Side-chain preferences at a nanobody interface with staphylococcal transaldolase

The target is transaldolase from Staphylococcus, an enzyme of the pentose phosphate pathway, represented here by a sequence that may cover only one domain. The site is a surface of helices, strand and loops that mixes aliphatic side chains with polar and charged ones. None of the binders described has been made or assayed, so all structures and binding effects are predictions.

Target sequence: MRLNVTAVYTIEQVKEITEAVTEGVPTYVSVFAGRIADTGVDPLPLMKEAVKVTHSKDGVKLLWASCRELFNVIQADEIGADIITCPADVVKKVNTNLGRDINELSVDTVKGFAKDIQSSGLSIL

Starting binder, a nanobody of 113 residues: DVQLVESGGGLVQPGGSLRLSCAASESILSSHTMAWYRQGPGEQRELVAVIFPRKITLYADSVKGRFTISRDNAKNMVYLLMSNLRPEDTAVYYCNRVPYGPWGQGTQVTVSS

Numbering is sequential along each chain and follows no antibody scheme. The binder's CDR2 initially lies against the target's helix at Val73 to Asp77 and its strand at Ile83 to Cys86, while CDR1, CDR3 and the framework meet the target around Val94, Asn95 and Leu98. Each trial alters the template, meaning the best design so far, and is compared with it. All changes are in the binder.

Trial 1 makes the change Val98Phe in CDR3, and predicted affinity falls sharply. The valine rests against the target's Val94 and Leu98, whereas the variant cannot be placed with confidence. A phenyl ring may be too large for this aliphatic patch.

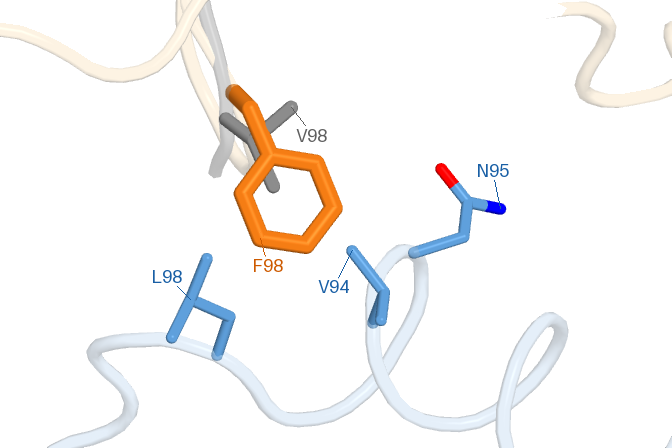
Val98Phe, laid onto the earlier design's pose near target Val94, Asn95 and Leu98, with the old side chain gray, the new one orange and target residues blue. Throughout, dashed lines are the polar contacts of just the one model drawn; the text counts only contacts that most of the models share.

In trial 2, Phe52Arg in CDR2 is predicted to destabilize the complex severely. The phenylalanine lies against the target's Val73, Asp77 and Leu98. Arginine could in principle pair with the aspartate, but no reliable pose emerges, which suggests that a charge cannot replace the ring's nonpolar surface.

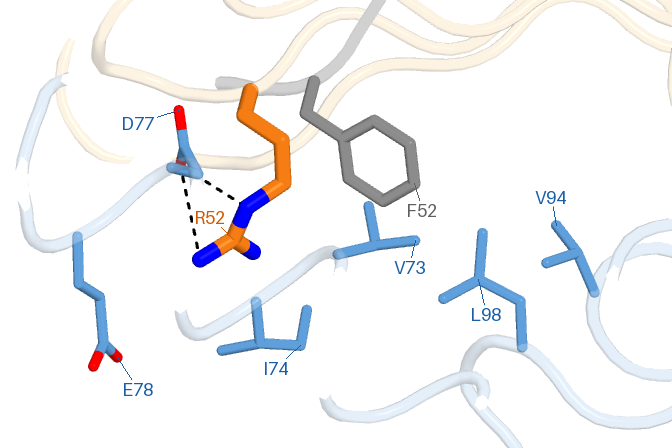
Phe52Arg with target Val73, Asp77, Glu78 and Leu98.

Trial 3 combines Lys55Tyr+Ile56Glu in CDR2, with a strongly negative predicted effect. Lys55 only grazes the target, but Ile56 nestles among target Ala76, Asp77 and Ala81 to Ile84. A carboxylate beside the aspartates there is a plausible liability, although the variant's pose is uncertain and the two changes cannot be separated.

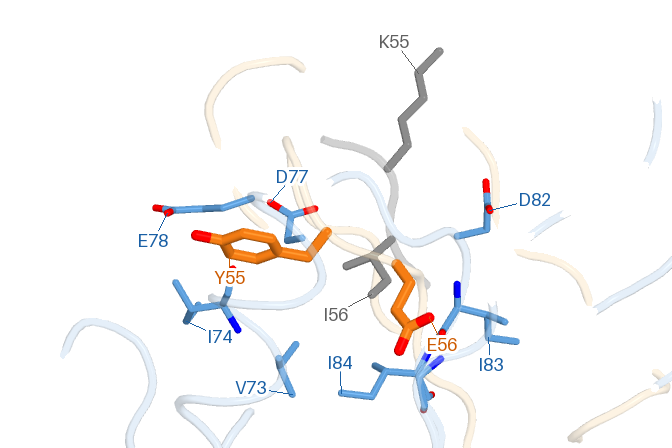
Lys55Tyr+Ile56Glu, laid onto the earlier design's pose, with target Asp77, Asp82, Ile83 and Ile84.

With Phe52Ile, in trial 4, predicted affinity decreases greatly and no dependable binding mode is found. Isoleucine is also hydrophobic, so that property alone seems insufficient. Its shorter, branched side chain may fail to span the target's Val73 and Leu98.

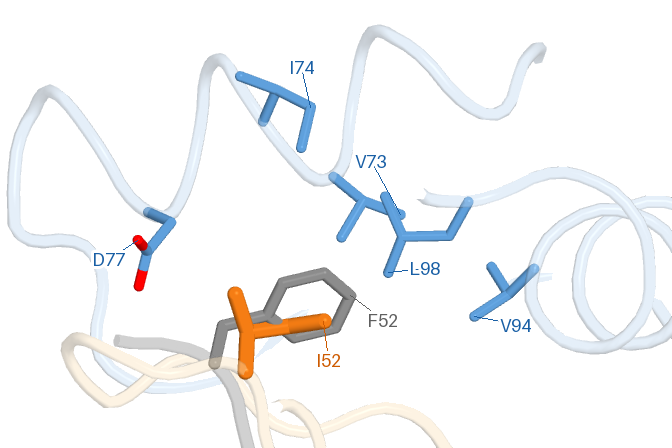
Phe52Ile with target Val73, Asp77 and Leu98.

Trial 5 introduces Phe52Ser, and predicted affinity falls steeply. The placement is again unreliable. A small polar residue would presumably leave the target's Val73 and Leu98 without the cover that the ring provides.

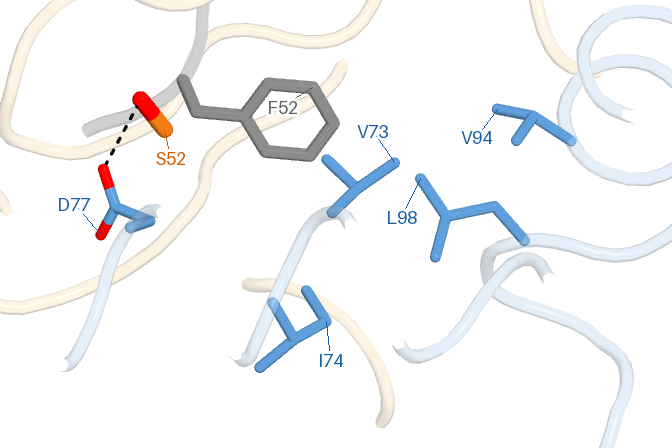
Phe52Ser with target Val73, Val94 and Leu98.

The predicted effect of Ile56Asn, in trial 6, is strongly negative, and the model settles on no trustworthy pose. Asparagine is uncharged and not far from isoleucine in size, so the likely problem is a polar amide facing the target's Ala76, Ala81 and Ile84.

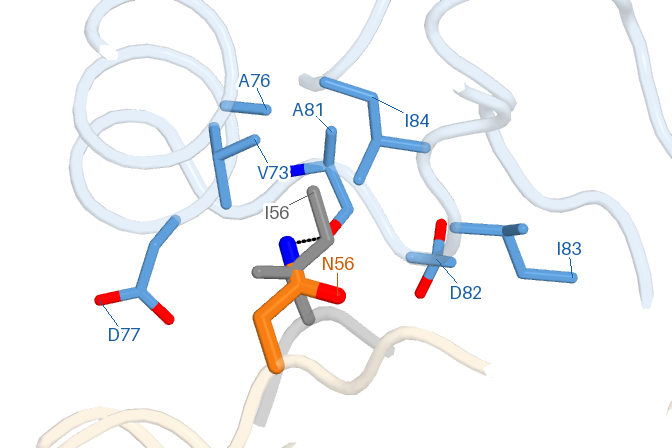
Ile56Asn with target Ala76, Asp77, Ala81 and Ile84.

Trial 7 tests Leu58Phe in CDR2, which is predicted to destabilize the complex greatly. The leucine fits against the target's Ile84, Cys86 and Val91. The variant's position is uncertain, but a rigid, larger ring may crowd the space beside the target strand.

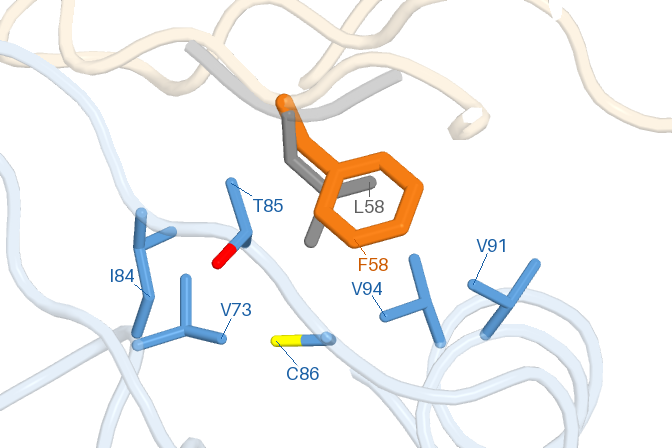
Leu58Phe with target Ile84, Cys86 and Val91.

For Phe52Tyr, in trial 8, predicted affinity decreases, though less than with the earlier replacements at this position. Keeping the ring may preserve some of the fit, while the hydroxyl may be unwelcome near the target's Val73 and Leu98. No convincing pose is available to check this.

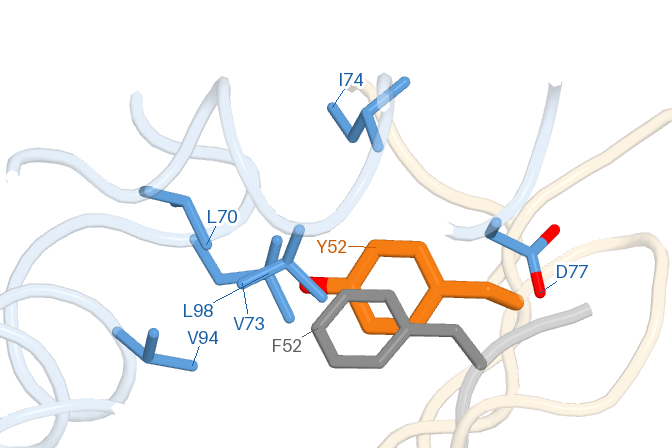
Phe52Tyr with target Leu70, Val73, Asp77 and Leu98.

In trial 9 the change is Ile56Leu, and predicted affinity rises. Leucine keeps the isoleucine's contacts, including a backbone hydrogen bond to target Asp77, and also reaches target Val73. Moving the branch point outward probably suits this recess, even though binder Leu47 loses target Val94 and binder Leu58 loses target Cys86. This variant becomes the template.

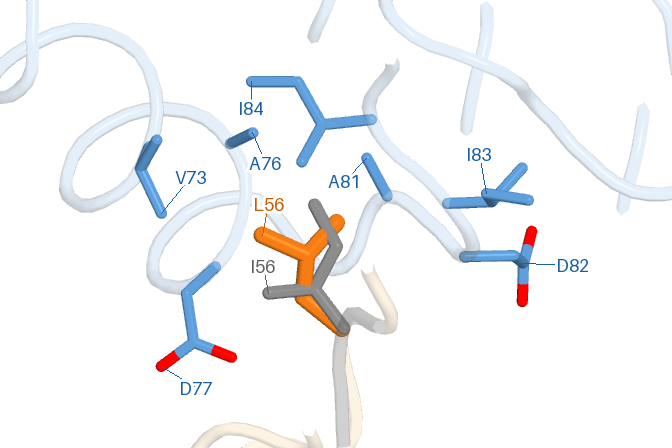
Ile56Leu with target Val73, Ala76, Asp77 and Ile84.

Trial 10 pairs Phe52Tyr+Leu58Phe, and predicted affinity falls a long way. In the template, Phe52 meets the target's Val73 and Asp77, and Leu58 its Ile84 and Val91; the variant has no credible placement. Each change was unfavorable alone, and combining them alongside Leu56 brings no rescue.

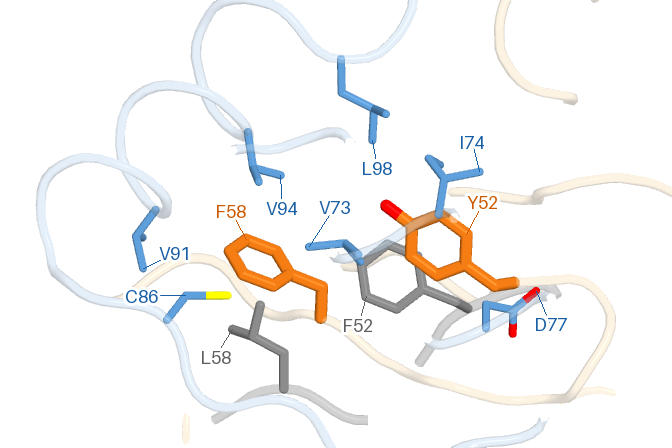
Phe52Tyr+Leu58Phe with target Val73, Asp77, Val91 and Val94.

Leu58Gln+Tyr100Leu, in trial 11, has a large negative predicted effect and leaves the pose in doubt. Glutamine would bring a polar group to the target's Ile84 and Val91. The binder's Tyr100, in CDR3, only brushes target Asn95, but it might support its own loop, so neither change can be singled out.

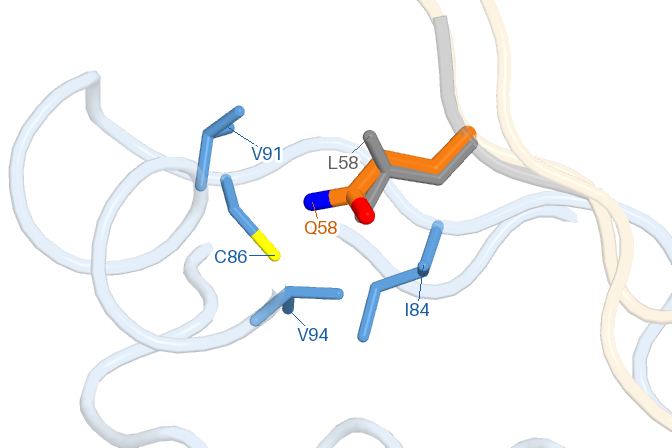
Leu58Gln with target Ile84, Cys86, Val91 and Val94.

Trial 12 makes Phe52Trp, and predicted affinity decreases. The indole keeps the target's Val73 and Asp77 and adds Val94. Binder Leu47 and Leu58 recover their earlier contacts, and binder Arg54 forms a salt bridge with target Asp77. However, Arg54 and Leu56 both lose their backbone hydrogen bonds to that aspartate, and Leu56 leaves target Asp82, suggesting that the larger ring displaces CDR2.

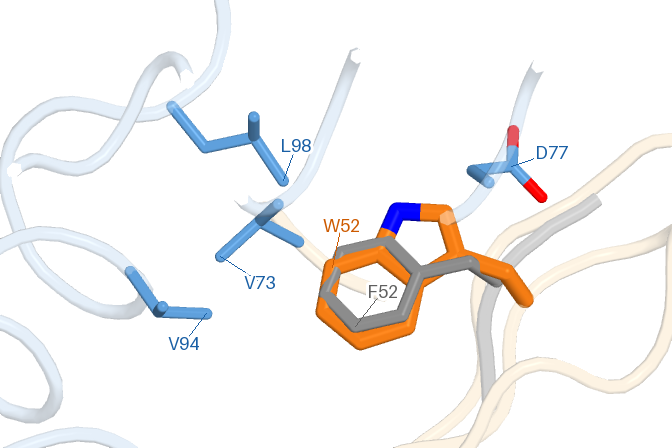
Phe52Trp with target Val73, Asp77, Val94 and Leu98.

In trial 13, Thr57Ala+Pro99Arg is predicted to stabilize the complex. In CDR3, proline scarcely reaches target Leu98, whereas arginine lies along target Asn95 to Leu98 and hydrogen bonds to the backbone of Thr96 and Leu98. Carbonyls at the end of a helix suit a guanidinium group, which may outweigh its contact with the like-charged target Arg100. In CDR2, Ala57 loses the threonine's hydrogen bonds to target Asp82 and Ile84, and nearby contacts shift, with binder Leu58 trading target Ile84 and Val91 for Val73. Neither change is isolated, and both enter the template.

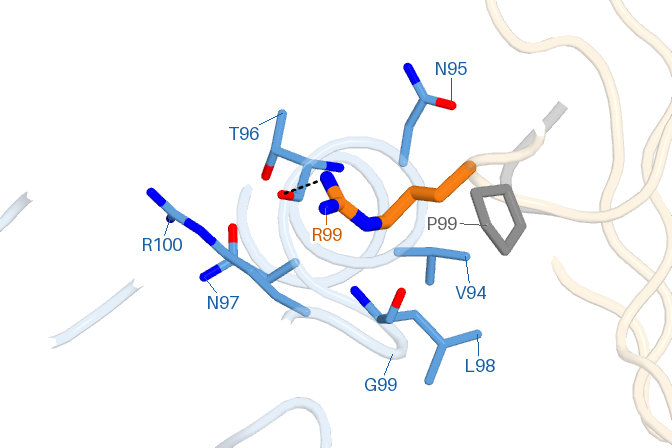
Pro99Arg with target Asn95, Thr96, Asn97, Leu98 and Arg100.

With Arg54Met+Tyr59Lys, in trial 14, predicted affinity falls markedly. In CDR2, methionine still touches target Asp77 but loses the arginine's backbone hydrogen bond to it and the contact with Glu78. Tyr59 only skims target Val91; lysine instead meets target Ile83 and pairs backbones with Ile84, but brings its charge close to target Arg2. Either repulsion or the lost contacts could be responsible.

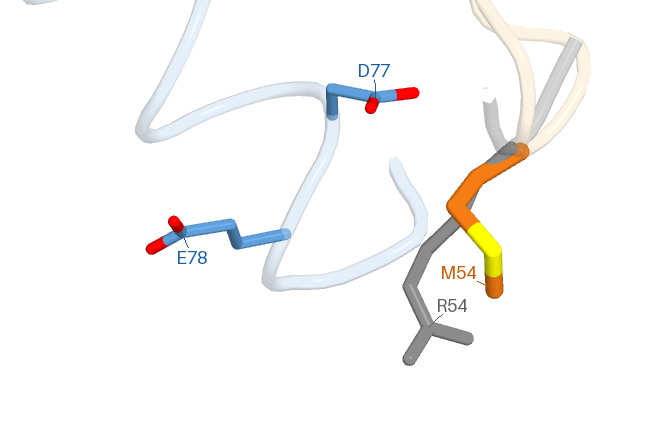
Arg54Met with target Asp77 and Glu78.

Trial 15 tries Arg54Lys, and predicted affinity is essentially unchanged. Lysine retains the contacts with target Asp77 and Glu78 and adds a salt bridge to the latter. Binder Ala57 pairs with the target strand, while Phe52 and Leu58 shed hydrophobic contacts. These differences may cancel, and an exposed salt bridge often contributes little. The template keeps arginine.

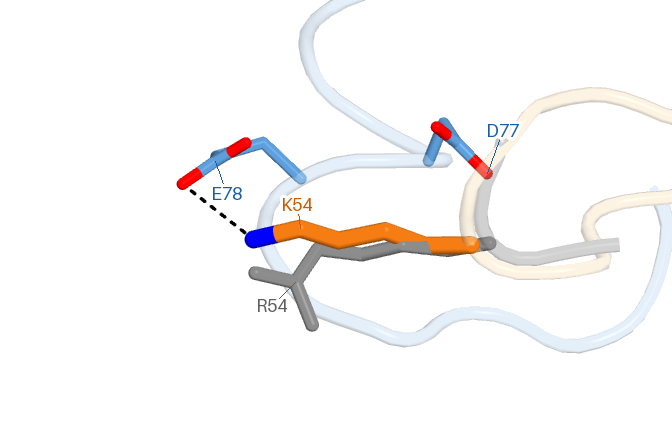
Arg54Lys with target Asp77 and Glu78.

The predicted effect of Leu58Gly, in trial 16, is negative. The leucine now rests on the target's Val73 and Cys86, whereas glycine makes only a glancing contact with Ile84. Binder Leu47 gains target Val91 and Asn95 as other contacts rearrange, but this apparently cannot make up for the missing side chain.

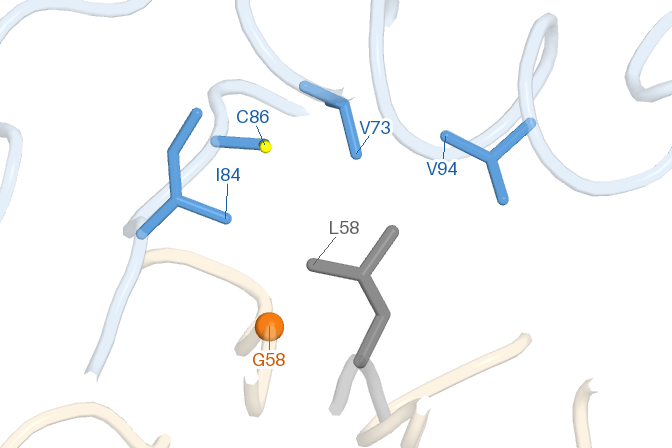
Leu58Gly with target Val73, Ile84 and Cys86.

Val98Ile, in trial 17, has a neutral predicted effect and is not retained. Isoleucine keeps the target's Val94 and Leu98 and reaches Asn95, as binder Leu47 now also does. The patch seems to accommodate one more carbon without rewarding it, in contrast to the phenyl ring tried earlier.

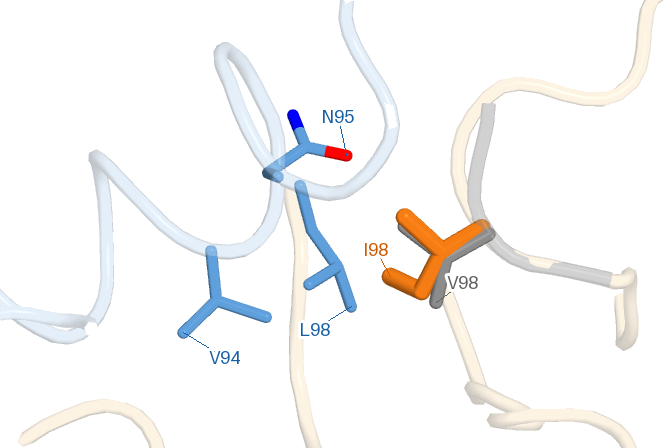
Val98Ile with target Val94, Asn95 and Leu98.

Trial 18 introduces Arg54Ser, and predicted affinity increases greatly. The arginine's contacts with target Asp77 and Glu78 give way to a hydrogen bond from serine to Asp77. Binder Ala57 pairs backbones with target Asp82 and Leu47 gains target Val91 and Asn95, while Thr33, Val50 and Phe52 each give up some packing. A short donor may satisfy the aspartate without the cost of ordering a long side chain, though the contacts do not fully explain so large a gain. Ser54 joins the template.

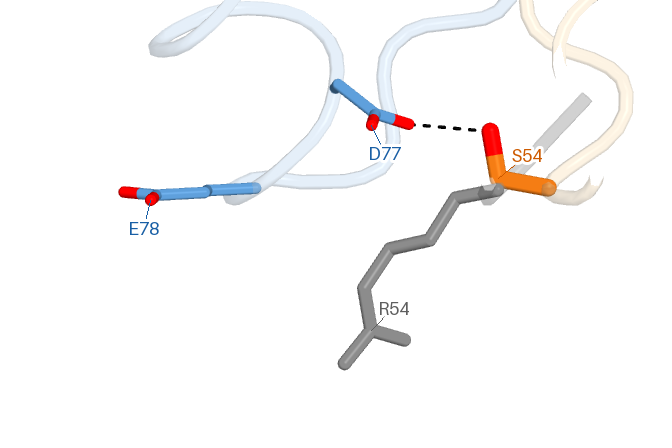
Arg54Ser with target Asp77 and Glu78.

In trial 19, Arg99Phe is predicted to destabilize the complex substantially. Phenylalanine touches only the target's Asn97 and Leu98 and cannot donate the arginine's hydrogen bonds to the target backbone. Those bonds appear to be worth more than relief from the charge of target Arg100.

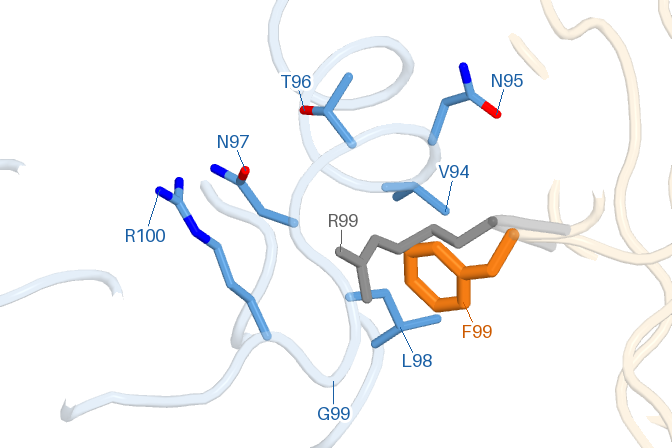
Arg99Phe with target Thr96, Asn97, Leu98 and Arg100.

The best design overall is that of trial 18, carrying Arg54Ser+Ile56Leu+Thr57Ala+Pro99Arg. Its predicted affinity is far above that of the starting binder, and its interface is modelled with confidence.

Final sequence: DVQLVESGGGLVQPGGSLRLSCAASESILSSHTMAWYRQGPGEQRELVAVIFPSKLALYADSVKGRFTISRDNAKNMVYLLMSNLRPEDTAVYYCNRVRYGPWGQGTQVTVSS

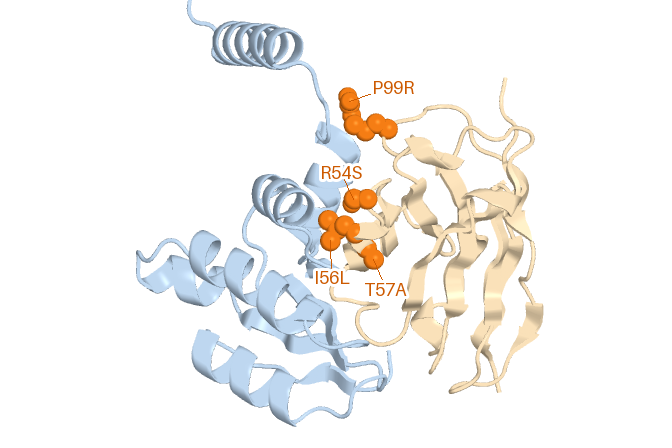
The final complex, with the target pale blue, the binder pale orange and side chains that differ from the start as orange spheres.

The predictions favor a closely fitted hydrophobic center on the binder. Phenylalanine at position 52 covers target Val73 and Leu98 and outperforms every replacement tried. Leucine is preferred at 56, among target Ala76, Ala81 and Ile84, and at 58, against target Val73, Ile84 and Cys86. Position 98, beside target Leu98, accepts valine or isoleucine.

Around this center, the predictions favor well-placed hydrogen bonds. Binder position 54 does best with a short donor, serine, for target Asp77, and position 99 with arginine for the backbone of target Thr96 and Leu98. In the final model, binder Ala57, Tyr59 and Asp61 pair backbones with the target from Asp82 to Cys86, and framework Tyr37 and Leu47 hold target Asn95, although no trial tests these residues alone.

The changes to avoid, according to the predictions, are aromatic rings at binder positions 58, 98 and 99, polar residues at 52 and 56, a smaller or larger side chain at 52, and loss of the side chain at 58. Lysine at 59, near target Arg2, is suspect but was tried only with another change. Extra contacts and salt bridges do not by themselves raise predicted affinity at this site, which seems to depend more on shape and hydrogen-bond placement.